Substitutions in a nanobody designed against LptA

The target is the lipopolysaccharide export system protein LptA.

Target sequence: MKRNKIIACCWALLTSCCCTTLWALESDADQPITIDSNTATYDDATSTSIYTGNVISIQGTIRVNSDKLVVYFLDGEADKLVFTGNKAKFKQTPSVGAEDVTGEALTGEYYPKKNLLVLIKEATVWQGNGTYSSDYIEYNSKSSVVKAGDNSTDAKRVHVLLKPKQKTPNDTGLKTDSKKNDDTSGKTSDQNLQ

Starting nanobody, numbered sequentially along the chain: EVQLLESGGGEVQPGGSLRLSCAASGFTFRIGRMSWYRQAPGKQREWVSTIFINGSTKYAESVKGRFTISRDNAKNTLYLQMSSLRAEDTAVYYCAARVLDFDTVKIIDYWGQGTLVTVKP

Every structure and binding outcome here is predicted, and none is measured.

Problem: What does V105T, in the binder's CDR3 loop, do to the starting design?

Solution: Predicted binding is essentially unchanged, and the starting design remains the incumbent, the best so far. Val105 lies against target Ile33, Ile35 and Phe73. The similarly shaped threonine gives up Ile35 but hydrogen-bonds to the Ile33 backbone, so loss and gain may cancel.

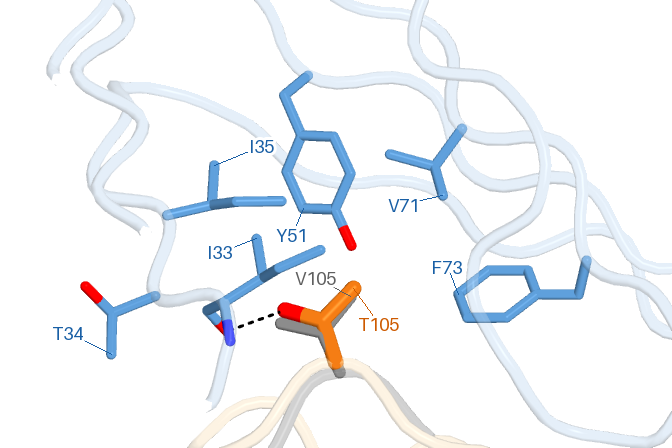
V105T near target Ile33, Ile35 and Phe73, with the old side chain gray, the new one orange and target residues blue. Each close-up shows one of several predicted models, with close polar atoms joined by dashes; the discussion ignores those that don't recur across predictions.

Problem: How does I53H/V105D, spanning CDR2 and CDR3, fare?

Solution: The variant is a far poorer predicted binder. In the incumbent, Ile53 touches target Tyr42 and Asp44, while Val105 meets a hydrophobic patch. The variant cannot be placed reliably on the target. Burying aspartate's charge in that patch may be costly, but the histidine could also be responsible.

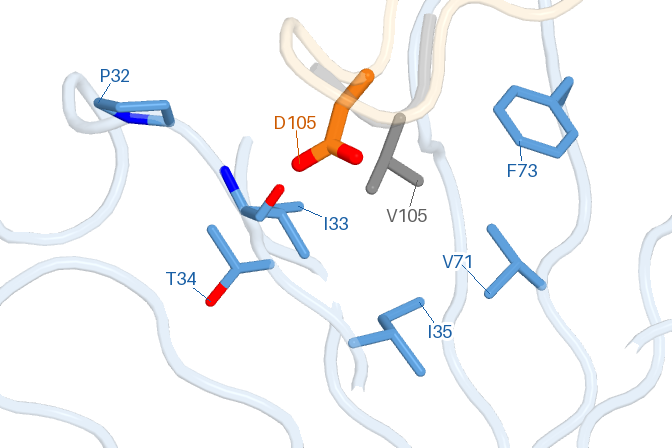
V105D, laid onto the earlier design's pose, near target Ile33, Ile35 and Phe73.

Problem: What follows from F102W/I107L, both in CDR3?

Solution: Predicted binding is improved, and this variant becomes the incumbent. Trp102 keeps the phenylalanine's contacts with target Ala40 and Tyr51 and also reaches Thr41 and Tyr42. Leu107, like isoleucine, rests on target Tyr42, Phe73 and Gly76, with a main-chain hydrogen bond to Gly76. Binder Lys106 loses its salt bridge to target Glu77. The broader ring may explain the gain, though this pair alone cannot establish that.

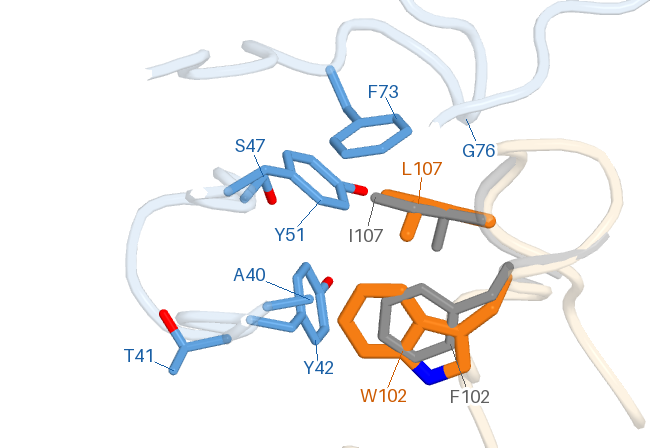
F102W/I107L with target Ala40, Thr41, Tyr42, Tyr51, Phe73 and Gly76.

Problem: Is V105Y expected to help or hurt?

Solution: It is expected to hurt. Tyr105 keeps target Ile33 and Ile35, adds Thr34 and hydrogen-bonds to the Ile35 backbone, but leaves Phe73. Elsewhere, binder Arg33 gains a hydrogen bond to the target's Asp44 backbone, and binder Lys106 recovers its salt bridge. These gains do not explain the result; perhaps losing Phe73 or accommodating the ring costs more.

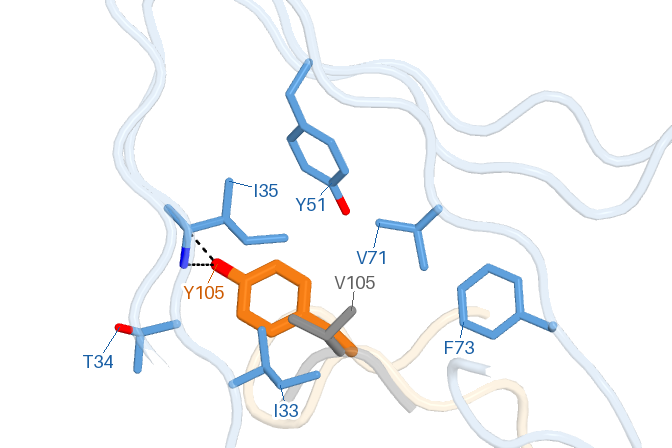
V105Y beside target Ile33, Thr34, Ile35, Tyr51 and Phe73.

Problem: How does R33N/K106F, in CDR1 and CDR3, compare with the incumbent?

Solution: The modelled interaction gets much weaker, with no dependable binding arrangement. The incumbent's Arg33 and Lys106 lie against target Asp44 and Glu77, respectively. Removing positive charges beside these acidic residues plausibly spoils the electrostatic match, but neither substitution can be singled out.

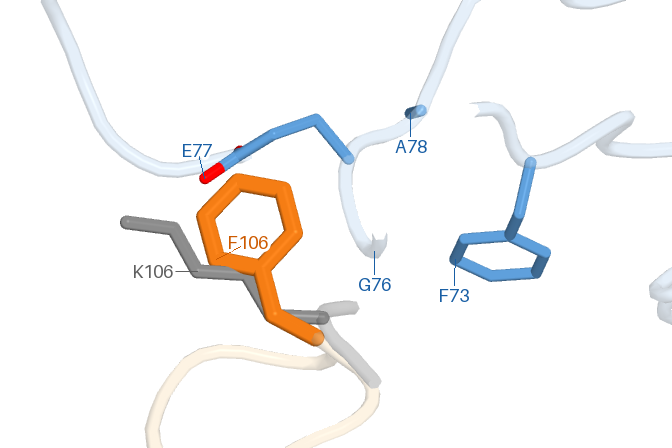
K106F, superimposed on the earlier design's pose, near target Phe73, Gly76 and Glu77.

Problem: What is the effect of L100F in CDR3?

Solution: The variant is a better predicted binder and takes over as incumbent. Phe100 retains leucine's contacts with target Tyr42 and Phe73 and adds Ser49, suggesting that a ring fills the space by those aromatics more fully. Binder Arg33 gains a hydrogen bond to target Ser47, and the Lys106 salt bridge returns. Meanwhile, binder Ile53 loses target Tyr42 and binder Val105 loses target Ile33.

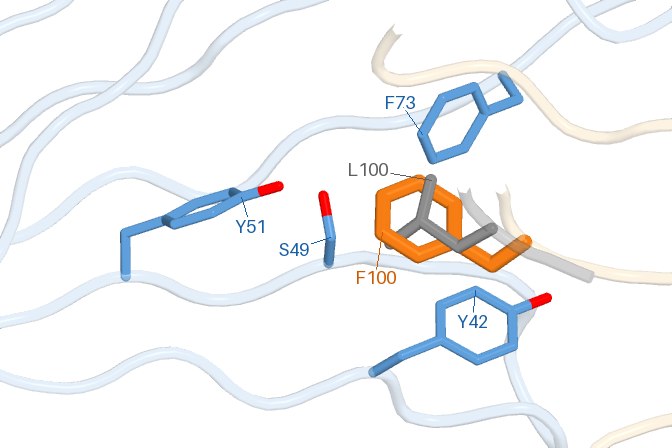
L100F among target Tyr42, Ser49, Tyr51 and Phe73.

Problem: What happens with F52Y/V105A, in CDR2 and CDR3?

Solution: Predicted binding is reduced. Tyr52 meets target Asp44 and Ala45 just as phenylalanine does. Ala105 only grazes target Phe73, whereas valine sits against both Ile35 and Phe73. Binder Trp102 and Leu107 also lose their packing with target Tyr51 and Gly76, respectively. Thinner hydrophobic contact is a likely cause, although a cost from Tyr52 cannot be excluded.

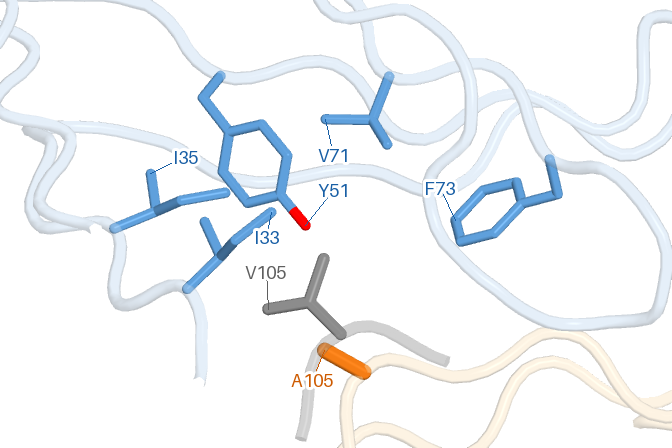
V105A near target Ile35, Tyr51 and Phe73.

Problem: Where does L107I, a return to the starting residue, leave the design?

Solution: Predicted binding is about the same, and the incumbent keeps Leu107. Isoleucine preserves the contacts with target Tyr42, Phe73 and Gly76, including the main-chain hydrogen bond, and adds Ser47. Either isomer seems to fit, which points to Trp102 as the source of the gain from F102W/I107L.

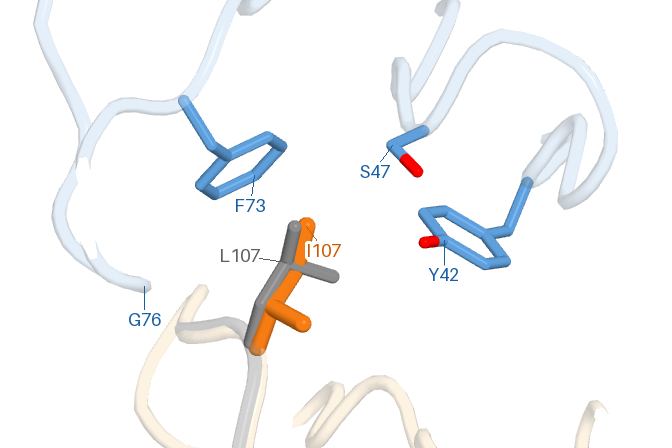
L107I with target Tyr42, Ser47, Phe73 and Gly76.

Problem: How does the binder respond to L107D?

Solution: It becomes far inferior by the score, and the prediction settles on no trustworthy pose. Aspartate is close to leucine in size but charged. It probably pays heavily for shedding water against target Tyr42 and Phe73, where leucine makes nonpolar contact.

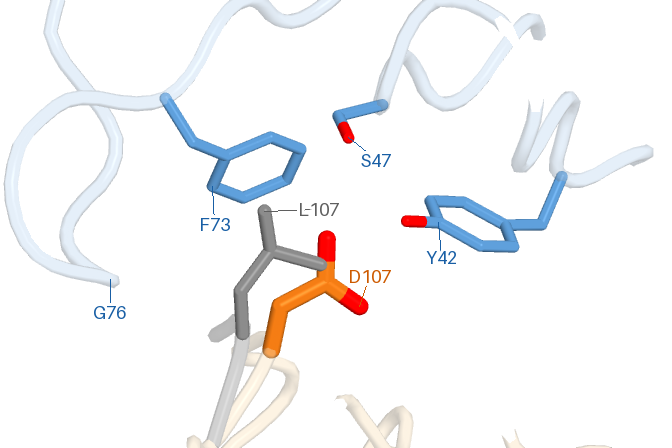
L107D, laid onto the earlier design's pose, near target Tyr42, Phe73 and Gly76.

Problem: What does K106Q do to the modelled interaction?

Solution: The modelled interaction gets weaker. Lys106 forms a salt bridge with target Glu77, whereas neutral glutamine loses that partner and merely brushes Phe73 and Gly76. The charge appears to matter, since a long polar side chain does not replace it.

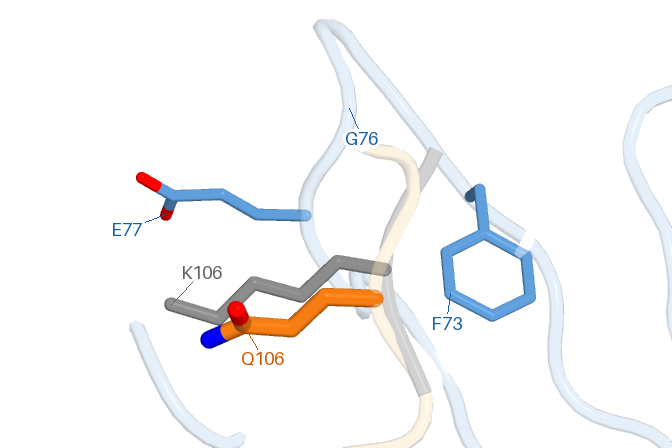
K106Q beside target Phe73, Gly76 and Glu77.

Problem: How does L107Y compare with the incumbent?

Solution: Predicted binding is sharply reduced, and no convincing complex emerges. Leu107 fits against target Tyr42 and Phe73 while its backbone bonds to Gly76. A rigid tyrosine ring may be too bulky to allow both.

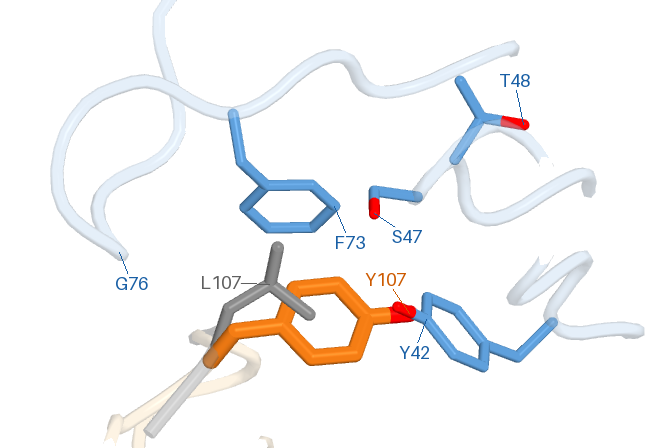
L107Y, superimposed on the earlier design's pose, near target Tyr42, Ser47, Phe73 and Gly76.

Problem: What comes of R33S in CDR1?

Solution: This variant is a poorer predicted binder. Arg33 hydrogen-bonds to target Ser47, while serine makes only glancing contact with target Asp44. Serine presumably lacks the reach for that bond, and it also removes a positive charge near the aspartate.

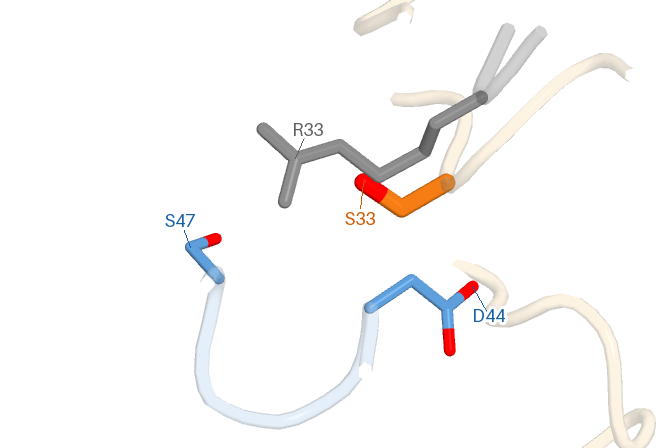
R33S with target Asp44 and Ser47.

Problem: Is F100V expected to help or hurt?

Solution: It is expected to hurt greatly. Phe100 contacts target Tyr42, Ser49 and Phe73, but with valine the binder's placement becomes uncertain. The short, branched side chain probably leaves a gap that leucine partly fills and phenylalanine fills better.

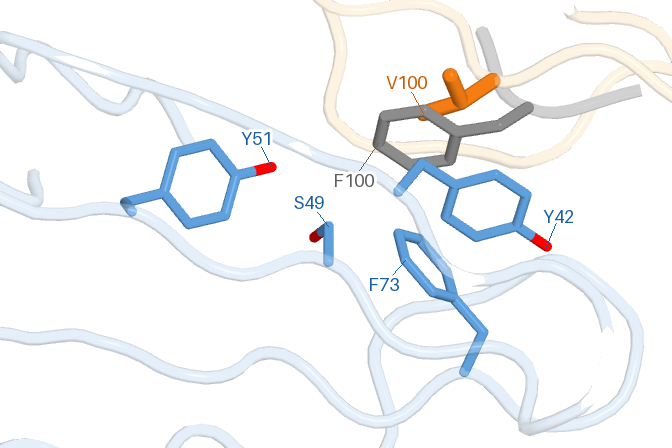
F100V among target Tyr42, Ser49, Tyr51 and Phe73.

Problem: What is the outcome of L107F?

Solution: The variant is far inferior by the score and lacks a reliable pose in which to check leucine's contacts with target Tyr42, Phe73 and Gly76. Phenylalanine fares like tyrosine despite having no hydroxyl, so ring size or shape is the likely obstacle.

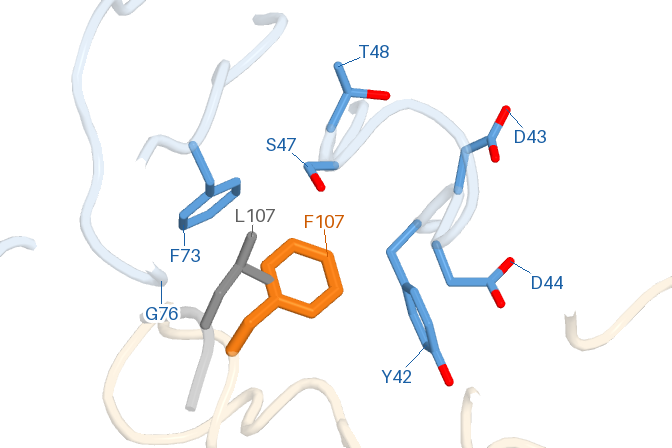
L107F near target Tyr42, Ser47, Phe73 and Gly76.

Problem: How does I53L, in CDR2, affect the design?

Solution: The modelled interaction gets stronger, and the variant becomes the incumbent. Leu53, like isoleucine, touches target Asp44 and hydrogen-bonds to it through the backbone. The difference appears at binder Arg33, which gains a salt bridge and a backbone hydrogen bond to Asp44. Moving the side chain's branch point may let the neighboring loop settle around that aspartate.

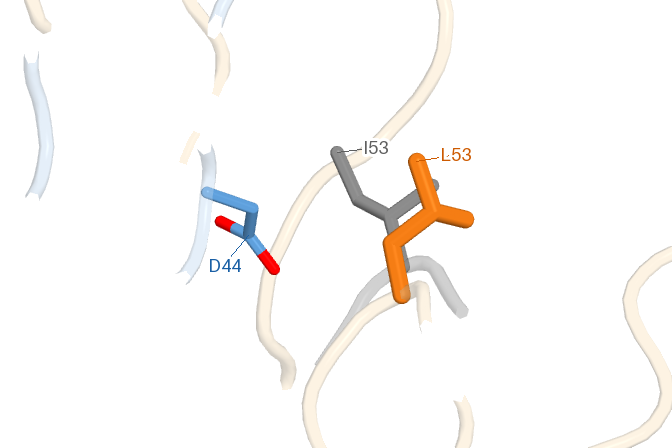
I53L beside target Asp44.

Problem: What happens with F100Q?

Solution: Predicted binding is reduced. Gln100 keeps target Tyr42 and hydrogen-bonds to Ser49, but loses Phe73. Binder Trp102 picks up target Ser49, while binder Arg98 loses a hydrogen bond to target Ser47. The new polar bond apparently cannot repay the lost aromatic packing, though glutamine's length may explain why it costs less than valine.

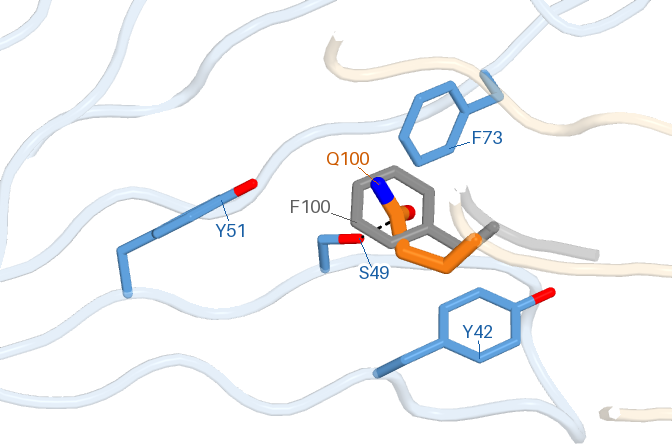
F100Q with target Tyr42, Ser49 and Phe73.

Problem: What does G32A, which adds a methyl group in CDR1, do?

Solution: It yields a much poorer predicted binder. Gly32 only skims target Asp44, and alanine has no consistent target contact. However, binder Arg33 loses its salt bridge and backbone hydrogen bond to Asp44, and binder Arg98 loses its bond to target Ser47. Glycine may permit a loop shape that positions these arginines.

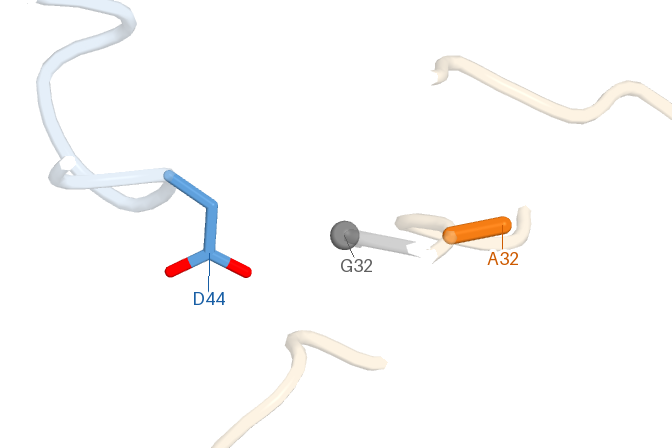
G32A near target Asp44.

Problem: How does F100W/L107I fare?

Solution: The modelled interaction gets much weaker. Trp100 still meets target Tyr42, Ser49 and Phe73, and Ile107 keeps leucine's contacts while adding target Ser47, so the contacts do not explain the drop. Because L107I alone is about neutral in an earlier incumbent, suspicion falls on tryptophan, which may be too large here.

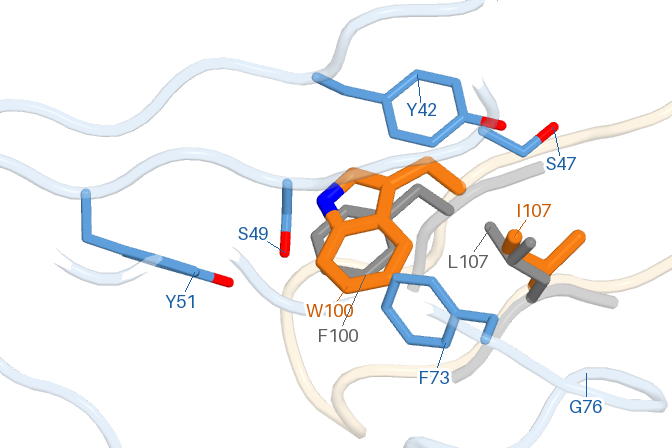
F100W/L107I with target Tyr42, Ser47, Ser49, Phe73 and Gly76.

The best design overall carries I53L/L100F/F102W/I107L. It is a far better predicted binder than the start, and its interface is modelled with confidence.

Final sequence: EVQLLESGGGEVQPGGSLRLSCAASGFTFRIGRMSWYRQAPGKQREWVSTIFLNGSTKYAESVKGRFTISRDNAKNTLYLQMSSLRAEDTAVYYCAARVFDWDTVKLIDYWGQGTLVTVKP

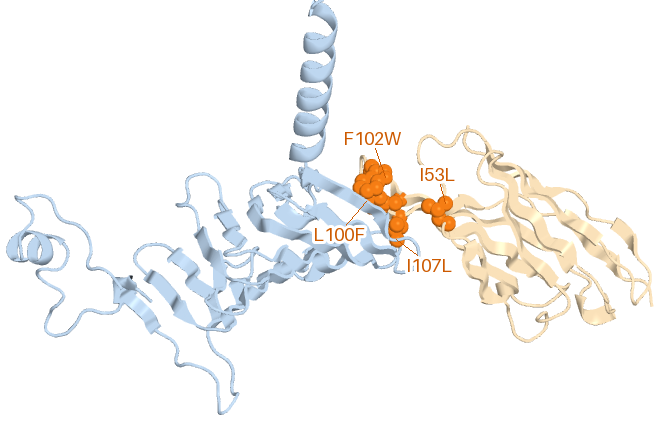
The final complex, with the target pale blue, the binder pale orange and side chains that differ from the start as orange spheres.

The predictions favor a hydrophobic CDR3 fitted closely around target Tyr42 and Phe73. Binder position 100 does best with phenylalanine, ahead of leucine, glutamine, valine and probably tryptophan. Position 102 appears to welcome tryptophan, which spans target Ala40 to Tyr42 and touches Tyr51. Position 107 takes leucine or isoleucine, with its backbone bonded to target Gly76, and position 105 suits a compact branched residue, valine or, in the starting design, threonine.

Around that core, the models favor positive charges facing the target's acids: binder Arg33 at Asp44 and binder Lys106 at Glu77. Binder Phe52 and Leu53 also lie against target Asp44, binder Arg98 bonds to target Ser47, and binder Gly32 seems to support this polar network. The predictions argue against replacing that glycine, removing the charge at 33 or 106, putting aspartate or an aromatic ring at 107, or enlarging 105 to tyrosine. Alanine and aspartate at 105 are also suspect, although each appears only alongside another substitution.